Biochemist: The target is a DUF1826 domain-containing protein from Gammaproteobacteria: MLANTTHTPAAIPPGKRPHPPRSVISGDIECLTDIFLEDVNLAVWERPADPELGEFARVFAEQAGSLQRFISIRPDEPAADILPGWAKALPGAGQWLSDVHEVIEMFCCLFEPTAIGVRLHVLNGTMCPRFHVDRVAARLLVTYSGKGTEWLAEDSVSRSPDNGRLPEQTVSASDIRGIAVNAVAILKGELWEGNEGQGLIHRSPDPQGMPRLVLALDWLS

The starting minibinder is: MTEEKKKLILQLFDIFSGEAFSVIENKSLTKEQKKEKIENFPDYFKELKDDPEALEFLFKVFGV

Predicted complex (target, then binder):
Amino acid sequence: MLANTTHTPAAIPPGKRPHPPRSVISGDIECLTDIFLEDVNLAVWERPADPELGEFARVFAEQAGSLQRFISIRPDEPAADILPGWAKALPGAGQWLSDVHEVIEMFCCLFEPTAIGVRLHVLNGTMCPRFHVDRVAARLLVTYSGKGTEWLAEDSVSRSPDNGRLPEQTVSASDIRGIAVNAVAILKGELWEGNEGQGLIHRSPDPQGMPRLVLALDWLS
Amino acid sequence: MTEEKKKLILQLFDIFSGEAFSVIENKSLTKEQKKEKIENFPDYFKELKDDPEALEFLFKVFGV
């Protein structure tokens, strides 16, 4: 439900067939607009490698150890406060913040939000979070260092959309997909109008001794 | 409270951030009213259901 509208969406028109959710993964930035297709719940732009972004992210994540920061911004507000003060002095911080700004601009261009949740995580625990679906309309993720977010293609999942609780996923390692490091991923959640019960099933991976630096942007309003 | 449960509660912050934002930022709600609107979030994970310690940690994480 994208706008808490009082209008019920029209039923699917005759001749239009619902399809199981699918993913789009491409080196072409224009693939991000495919998130607006009714049957796409994941769009991933696999960006060219950027060794300077990777080096900053690795150093920051190692020095932070474990970190979770959240700020809520309007589209015209800066996001630099997502970094702790000590990290702003690290080599490459300015370039990394410039990339965060670019990613926020992409998010704003796509969704025209009025409020954005900016989340920054350094994840280094030995326990993986449970597979889940998000209770937002859409979320953007970038993993700058460490393992990328894990997700399940629709042919591998178990769903219970009616109760709001996702069943435990019984999957083999070969069923688990990963989002590439430095890729820009947009995930549909359960609050996207027409995507109820179809949100992307995903989790944080086991870091395997390498701290993960993850940026998330939430479409809050 | 176990480290596993703490991680699950932090994951609830990620899962429910959109719904929580409208509640937490609503200046017309009392602290108690905000708690009432988010108190069912732990039901998302069976390990957290009916766990008062988990609920207390959730309130801390969500800033209520």
């Amino acid at each position: 439900m994208l706008a808490n509208t009082t209008h019920t969406p029209a039923a699917i028109p005759p001749g239009k067939r619902p399809h199981p959710p699918r993913s789009v993964i491409s080196g072409d930035i224009e693939c991000l607009t495919d998130i607006f297709l009714e049957d796409v719940n994941l769009a991933v732009w696999e960006r060219p490698a950027d060794p300077e972004l990777g080096e900053f992210a690795r150093v920051f994540a190692e020095q932070a150890g474990s970190l979770q920061r959240f700020i809520s911004i309007r589209p015209d507000e800066p996001a630099a406060d997502i970094l702790p003060g000590w990290a702003k002095a690290l080599p490459g911080a300015g370039q990394w913040l410039s990339d965060v700004h670019e990613v926020i601009e992409m998010f704003c261009c796509l969704f025209e939000p009025t409020a954005i949740g900016v989340r920054l995580h350094v994840l280094n625990g030995t326990m993986c979070p449970r597979f889940h679906v998000d209770r937002v309309a859409a979320r953007l993720l970038v993993t700058y260092s460490g393992k990328g977010t894990e997700w399940l293609a629709e042919d591998s999942v178990s769903r219970s959309p009616d109760n709001g609780r996702l069943p435990e996923q019984t999957v083999s390692a070969s069923d688990i997909r990963g989002i590439a490091v430095n890729a820009v991923a947009i995930l549909k959640g359960e609050l996207w109008e027409g995507n109820e019960g179809q949100g992307l099933i995903h989790r944080s991976p086991d870091p395997q001794g390498m701290p993960r630096l993850v940026l998330a942007l939430d479409w809050l309003s | 409270m176990t480290e596993e449960k703490k991680k699950l509660i932090l994951q609830l912050f990620d899962i429910f951030s959109g719904e929580a934002f409208s509640v937490i930022e609503n200046k017309s709600l009392t602290k108690e009213q905000k708690k009432e609107k988010i108190e069912n979030f732990p039901d998302y994970f069976k390990e957290l259901k009916d766990d008062p310690e988990a609920l207390e940690f959730l309130f801390k994480v969500f800033g209520v």

Structural biologist: Every structure and outcome here is computed for the modelled interface, not measured.

Biochemist: What happens with Gln11Tyr + Phe13Trp + Lys49Trp in the binder?

Structural biologist: In the binder's first helix, Gln11 hydrogen-bonds to the target's His132 and Arg130 backbone, and Phe13 rests against target Phe70. Lys49, in a loop, has no steady partner. Predicted affinity falls sharply, and no reliable binding arrangement emerges. Bulky rings may disrupt the fit, but the swaps can't be judged separately.

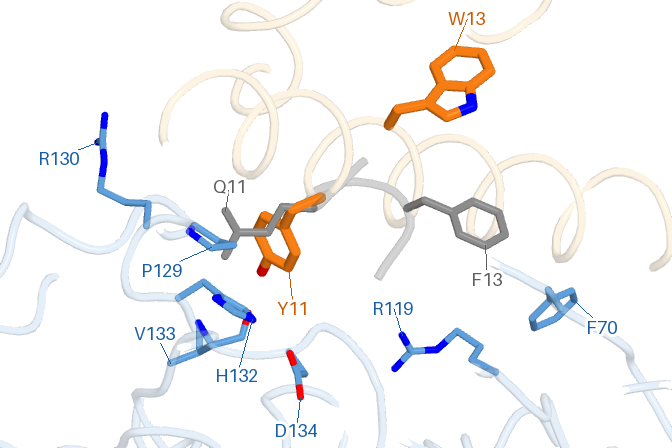
Gln11Tyr + Phe13Trp near target Phe70, Arg130 and His132, with old side chains gray, new ones orange and target residues blue. Throughout, dashed lines are the polar contacts of just the one model drawn; some don't hold up in repeat predictions, and the text doesn't count them.

Biochemist: What about Phe45Tyr?

Structural biologist: This loop residue lies against the target's Arg130. The swap is expected to enhance affinity and becomes the running best. Tyrosine keeps that contact. Its hydroxyl may suit the polar surroundings, though no new hydrogen bond appears.

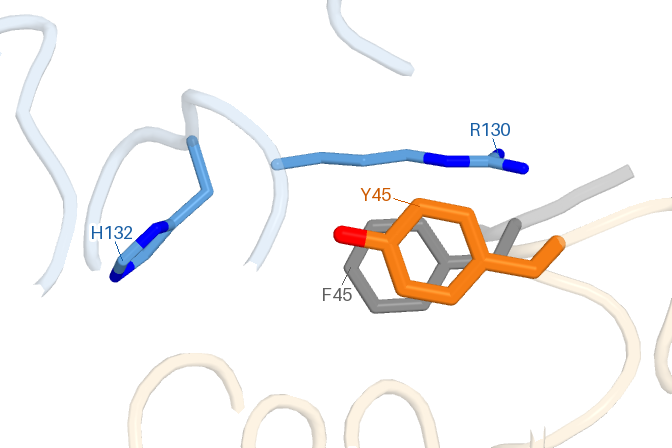
Phe45Tyr beside target Arg130 and His132.

Biochemist: And Leu58Ala on that background?

Structural biologist: Leu58, in the third helix, makes no lasting target contact. Predicted affinity is much lower. Alanine makes none either, while binder Gln11 loses its packing against target His132. Leucine may support the fold that positions the binding helix.

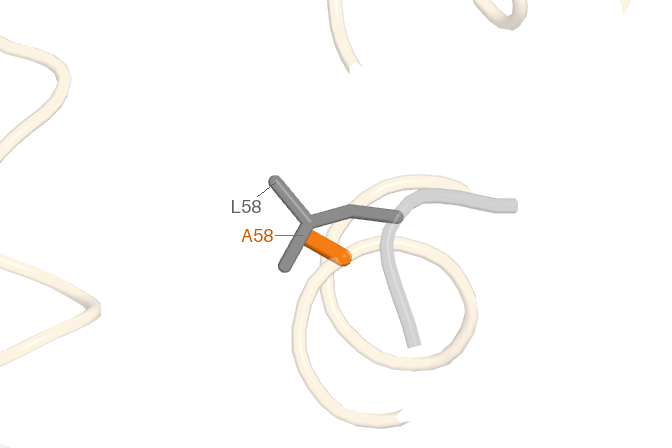
Leu58Ala, with no target residue near enough to draw.

Biochemist: How does Gln11Thr + Phe13Gln + Phe62Thr fare?

Structural biologist: Gln11 and Phe13 hold their target partners as before, while Phe62, in the third helix, has none. This candidate is predicted to be strongly deleterious, and its placement is uncertain. Threonine may be too short for Gln11's hydrogen bonds, and removing two rings could weaken both interface and fold.

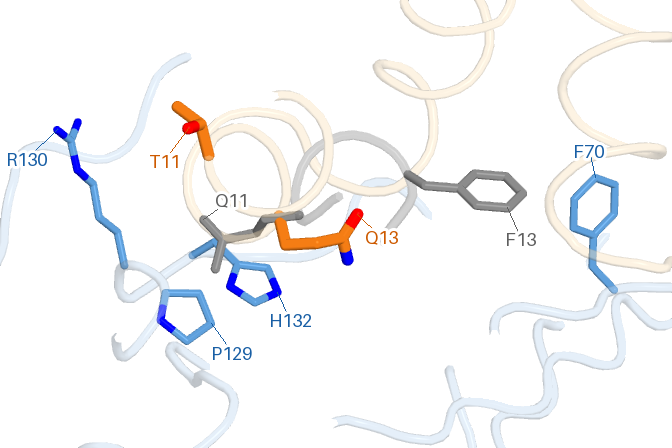
Gln11Thr + Phe13Gln near target Phe70, Arg130 and His132.

Biochemist: What of Asp14Asn + Ser17Pro + Phe21Leu?

Structural biologist: All sit in the first helix. Asp14 forms a salt bridge with target Arg119 and a backbone hydrogen bond with Arg139. Ser17 hydrogen-bonds to target Asp218, and Phe21 touches Leu220. The combination is expected to hurt badly, leaving no dependable model of the complex. Lost charge or a proline-distorted helix could be responsible.

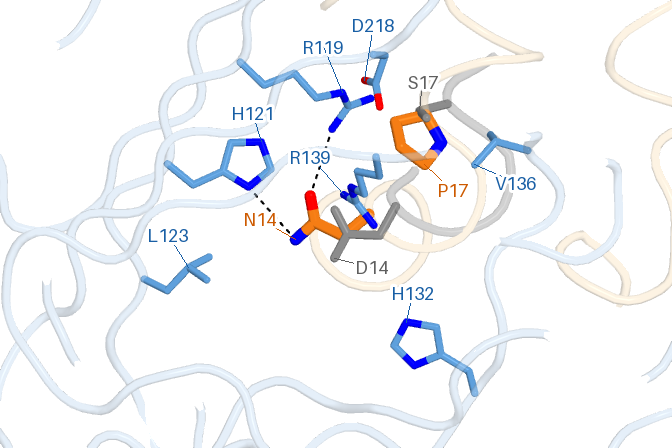
Asp14Asn + Ser17Pro near target Arg119, Arg139 and Asp218.

Biochemist: What does Glu25Phe do?

Structural biologist: Glu25, late in the first helix, has no steady partner on the target. Predicted affinity rises, making this the running best. The ring covers the target's Phe70, Ile71 and Ser72, probably burying strand surface that glutamate leaves unused. Binder Phe13 also gains contact with target Gln68.

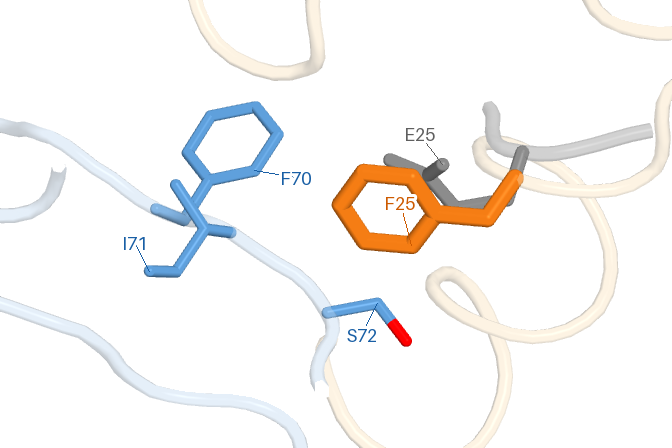
Glu25Phe beside target Phe70, Ile71 and Ser72.

Biochemist: And Lys7Met + Gln33Glu + Lys35Arg?

Structural biologist: Lys7 leans on the target's Thr126 and Met127, while the other two, in the second helix, lack target partners. The set is predicted to be beneficial and is carried forward. Met7 nestles against target Met127 and Pro129, plausibly a good home for a nonpolar chain. Glu33 and Arg35 make no steady contact, but could still contribute.

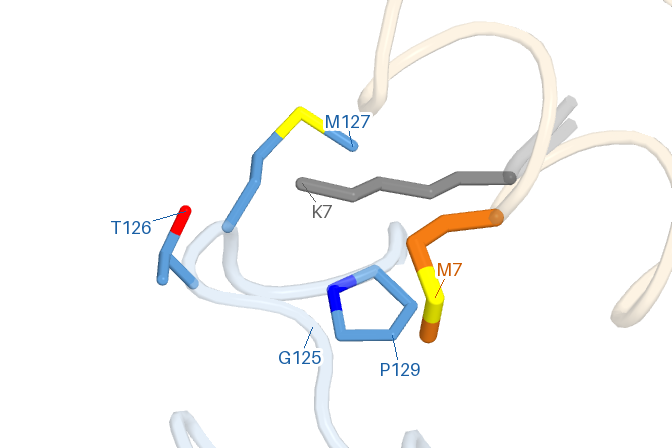
Lys7Met near target Thr126, Met127 and Pro129.

Biochemist: What about Gln11Met + Ile15Leu + Val61Arg?

Structural biologist: Gln11 has its usual hydrogen bonds. Ile15 fits against target His132 and Arg135, bonding backbone to backbone with the latter, and Val61 makes a backbone hydrogen bond with target Gln68. Predicted affinity drops steeply, with no trustworthy placement. Methionine lacks glutamine's amide, which may matter, though the other swaps could too.

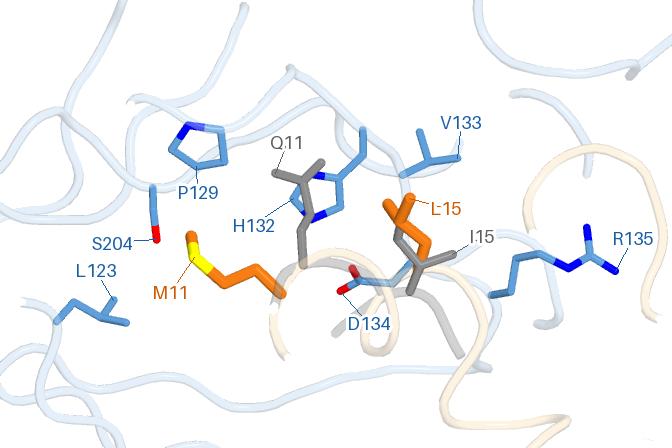
Gln11Met + Ile15Leu near target His132 and Arg135.

Biochemist: How about Ser17Val + Phe25Tyr + Tyr45Arg?

Structural biologist: Ser17 hydrogen-bonds to target Arg139 and Asp218, Phe25 covers the Phe70 strand, and Tyr45 lies on Arg130. These swaps are expected to reduce affinity greatly. Val17 touches target Phe70 but loses both hydrogen bonds, and Tyr25 only grazes the strand. Arg45 loses contact, perhaps repelled by the target's Arg130.

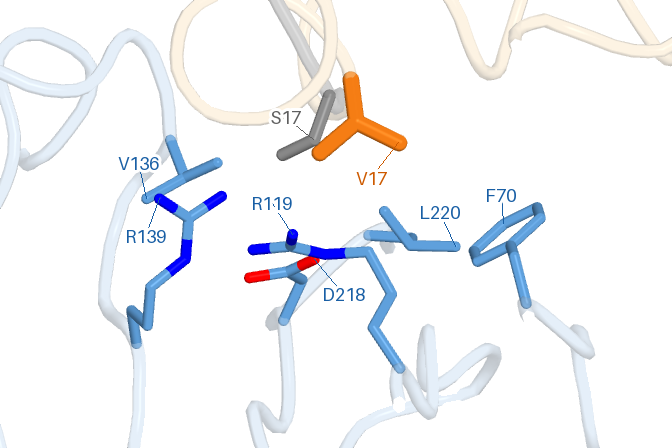
Ser17Val near target Phe70, Arg139 and Asp218.

Biochemist: And Phe21Arg?

Structural biologist: Phe21 now sits among the target's Phe70, Ser72, Gly117, Arg119 and Leu220. Predicted affinity is far lower. Arginine keeps only Leu220, adding a hydrogen bond to its backbone, and the binder shifts, breaking Ser17's bond to target Asp218. A flexible, positive chain seems a poor substitute for a ring beside Arg119.

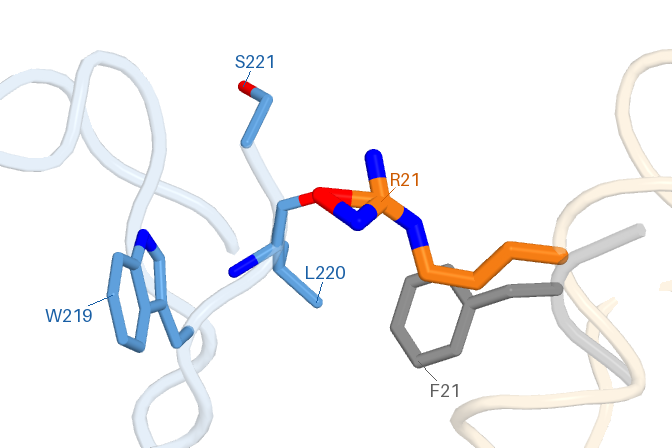
Phe21Arg near target Trp219, Leu220 and Ser221.

Biochemist: What comes of Glu4Trp + Asp14Leu + Tyr45Glu?

Structural biologist: Glu4 touches target Met127 and pairs with Arg130, Asp14 pairs with Arg119, and Tyr45 rests on Arg130. A large fall in affinity is predicted, and the binder finds no convincing position. Removing two salt-bridging acids and a ring could explain it.

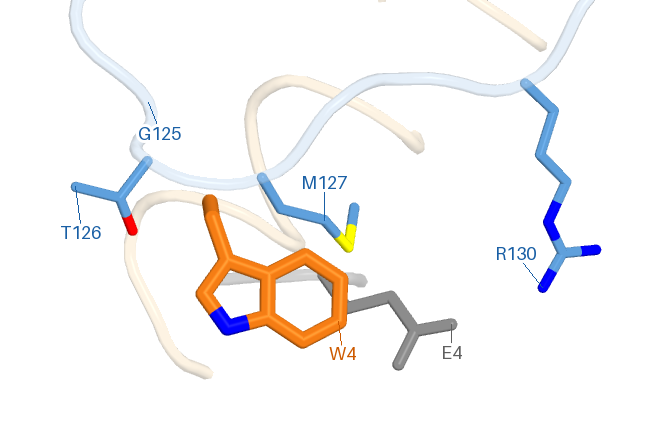
Glu4Trp near target Met127 and Arg130.

Biochemist: What about Leu8Thr?

Structural biologist: Leu8, in the first helix, presses against target Arg130. The swap is expected to hurt considerably. Threonine loses that contact, and binder Glu4's salt bridge to Arg130 goes too, as does binder Tyr44's bond to target Arg165. Leucine's longer nonpolar chain probably steadies the arginine.

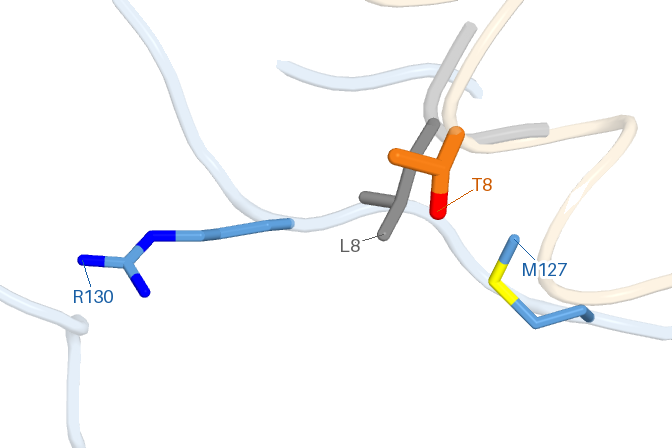
Leu8Thr near target Met127 and Arg130.

Biochemist: And Asp14Met + Phe16Val + Glu19Asp?

Structural biologist: Asp14 pairs with target Arg119, while Phe16 packs against target Arg135 and Glu19 forms a salt bridge with it. Predicted affinity falls a long way, and the arrangement is unresolved. Losing Asp14's charge while shortening both partners of Arg135 may loosen the hold on both arginines.

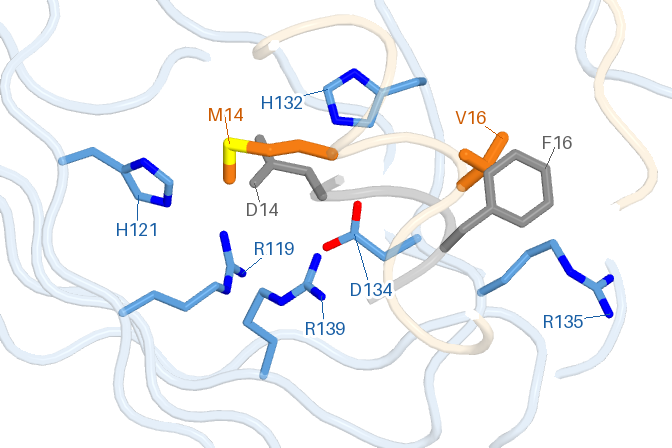
Asp14Met + Phe16Val near target Arg119 and Arg135.

Biochemist: How does Ile9Val + Leu10Ile + Gly18Val do?

Structural biologist: In the first helix, Ile9 has no target partner, Leu10 brushes target Gln68, and Gly18 skims Arg135, Val136 and Leu220. Predicted affinity is higher, giving a new running best. Ile10 settles against target Gln68 and Val18 against Val136, while Val9 still lacks a partner. Snugger packing may outweigh the loss of Glu19's salt bridge, though no single swap can take the credit.

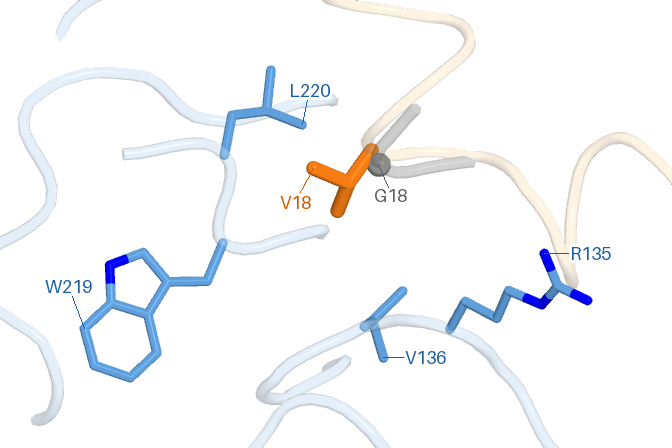
Gly18Val near target Arg135, Val136 and Leu220.

Biochemist: What of Ile15Val + Phe25Tyr + Tyr44Phe?

Structural biologist: Ile15 meets target His132 and Arg135, and Phe25 covers the strand. Tyr44, in the second helix, packs against target Arg165 with a backbone hydrogen bond. The candidate is predicted to be neutral, so the running best stands. Val15 keeps its contacts. Tyr25 gains a hydrogen bond to the target's Ser72 backbone, while Phe44 retains packing but loses the bond to Arg165. These small changes may cancel.

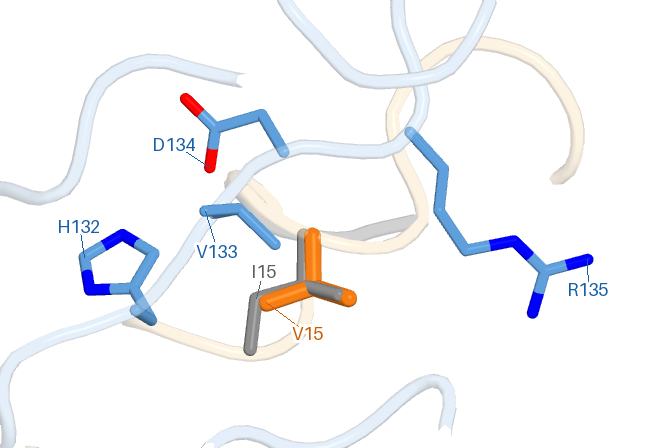
Ile15Val near target His132 and Arg135.

Biochemist: And Phe25Asn + Tyr44Asp + Glu47Met?

Structural biologist: Phe25 and Tyr44 sit as just described, and Glu47, in the loop, pairs with target Arg130. This is expected to reduce affinity severely. Asn25 hydrogen-bonds to target Ser72 and Asp44 forms a salt bridge with Arg165, but Met47 loses contact. The new polar bonds apparently can't replace two rings and the Arg130 pairing.

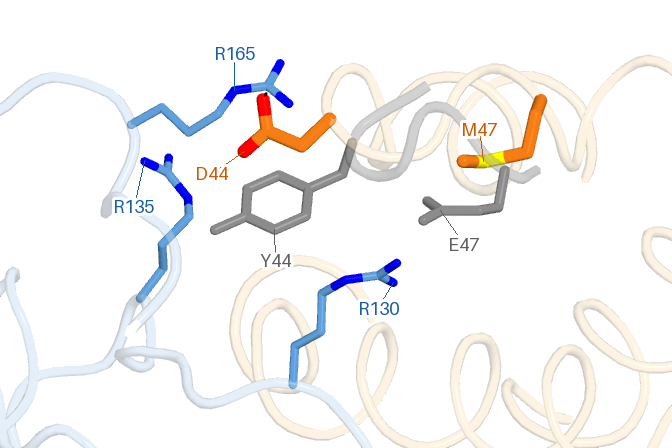
Tyr44Asp + Glu47Met near target Arg130 and Arg165.

Biochemist: Which design is best overall?

Structural biologist: The one carrying Lys7Met + Ile9Val + Leu10Ile + Gly18Val + Glu25Phe + Gln33Glu + Lys35Arg + Phe45Tyr. Its interface is confidently modelled, and its predicted affinity is far higher than the starting design's.

Its sequence is: MTEEKKMLVIQLFDIFSVEAFSVIFNKSLTKEEKREKIENFPDYYKELKDDPEALEFLFKVFGV

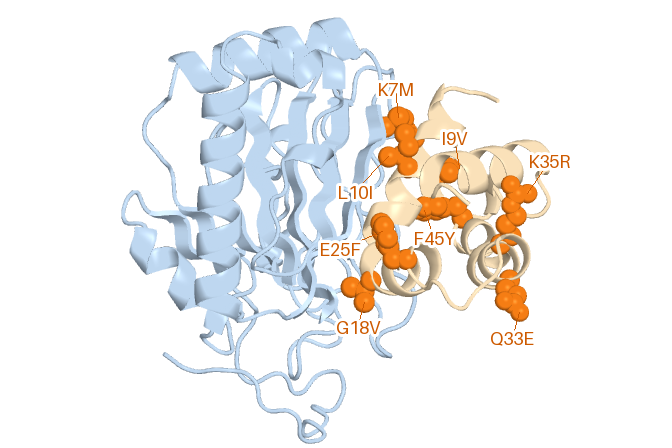
The whole final complex, with the target pale blue, the binder pale orange and changed side chains as orange spheres.

Biochemist: So what does this target want from a binder?

Structural biologist: The predictions favor a first helix that lays aromatic rings at binder positions 13, 21 and 25 across the target's Phe70 strand. They favor Leu8 and Tyr45 against target Arg130, with Glu47 supplying an opposite charge. Single swaps support positions 8, 21, 25 and 45 most directly.

Grouped swaps suggest keeping the binder's polar anchors: Gln11 for target His132 and the Arg130 backbone, Asp14 for Arg119, and Ser17 for Arg139 and Asp218. They also point toward nonpolar chains at binder positions 7, 10, 15 and 18, and rings at 16 and 44 against target Arg135 and Arg165.

Avoid positive charges facing the target's arginines, proline within the binding helix, and trading broad ring contacts for isolated polar bonds. Avoid trimming Leu58 too, since a residue can matter to predicted affinity without touching the target.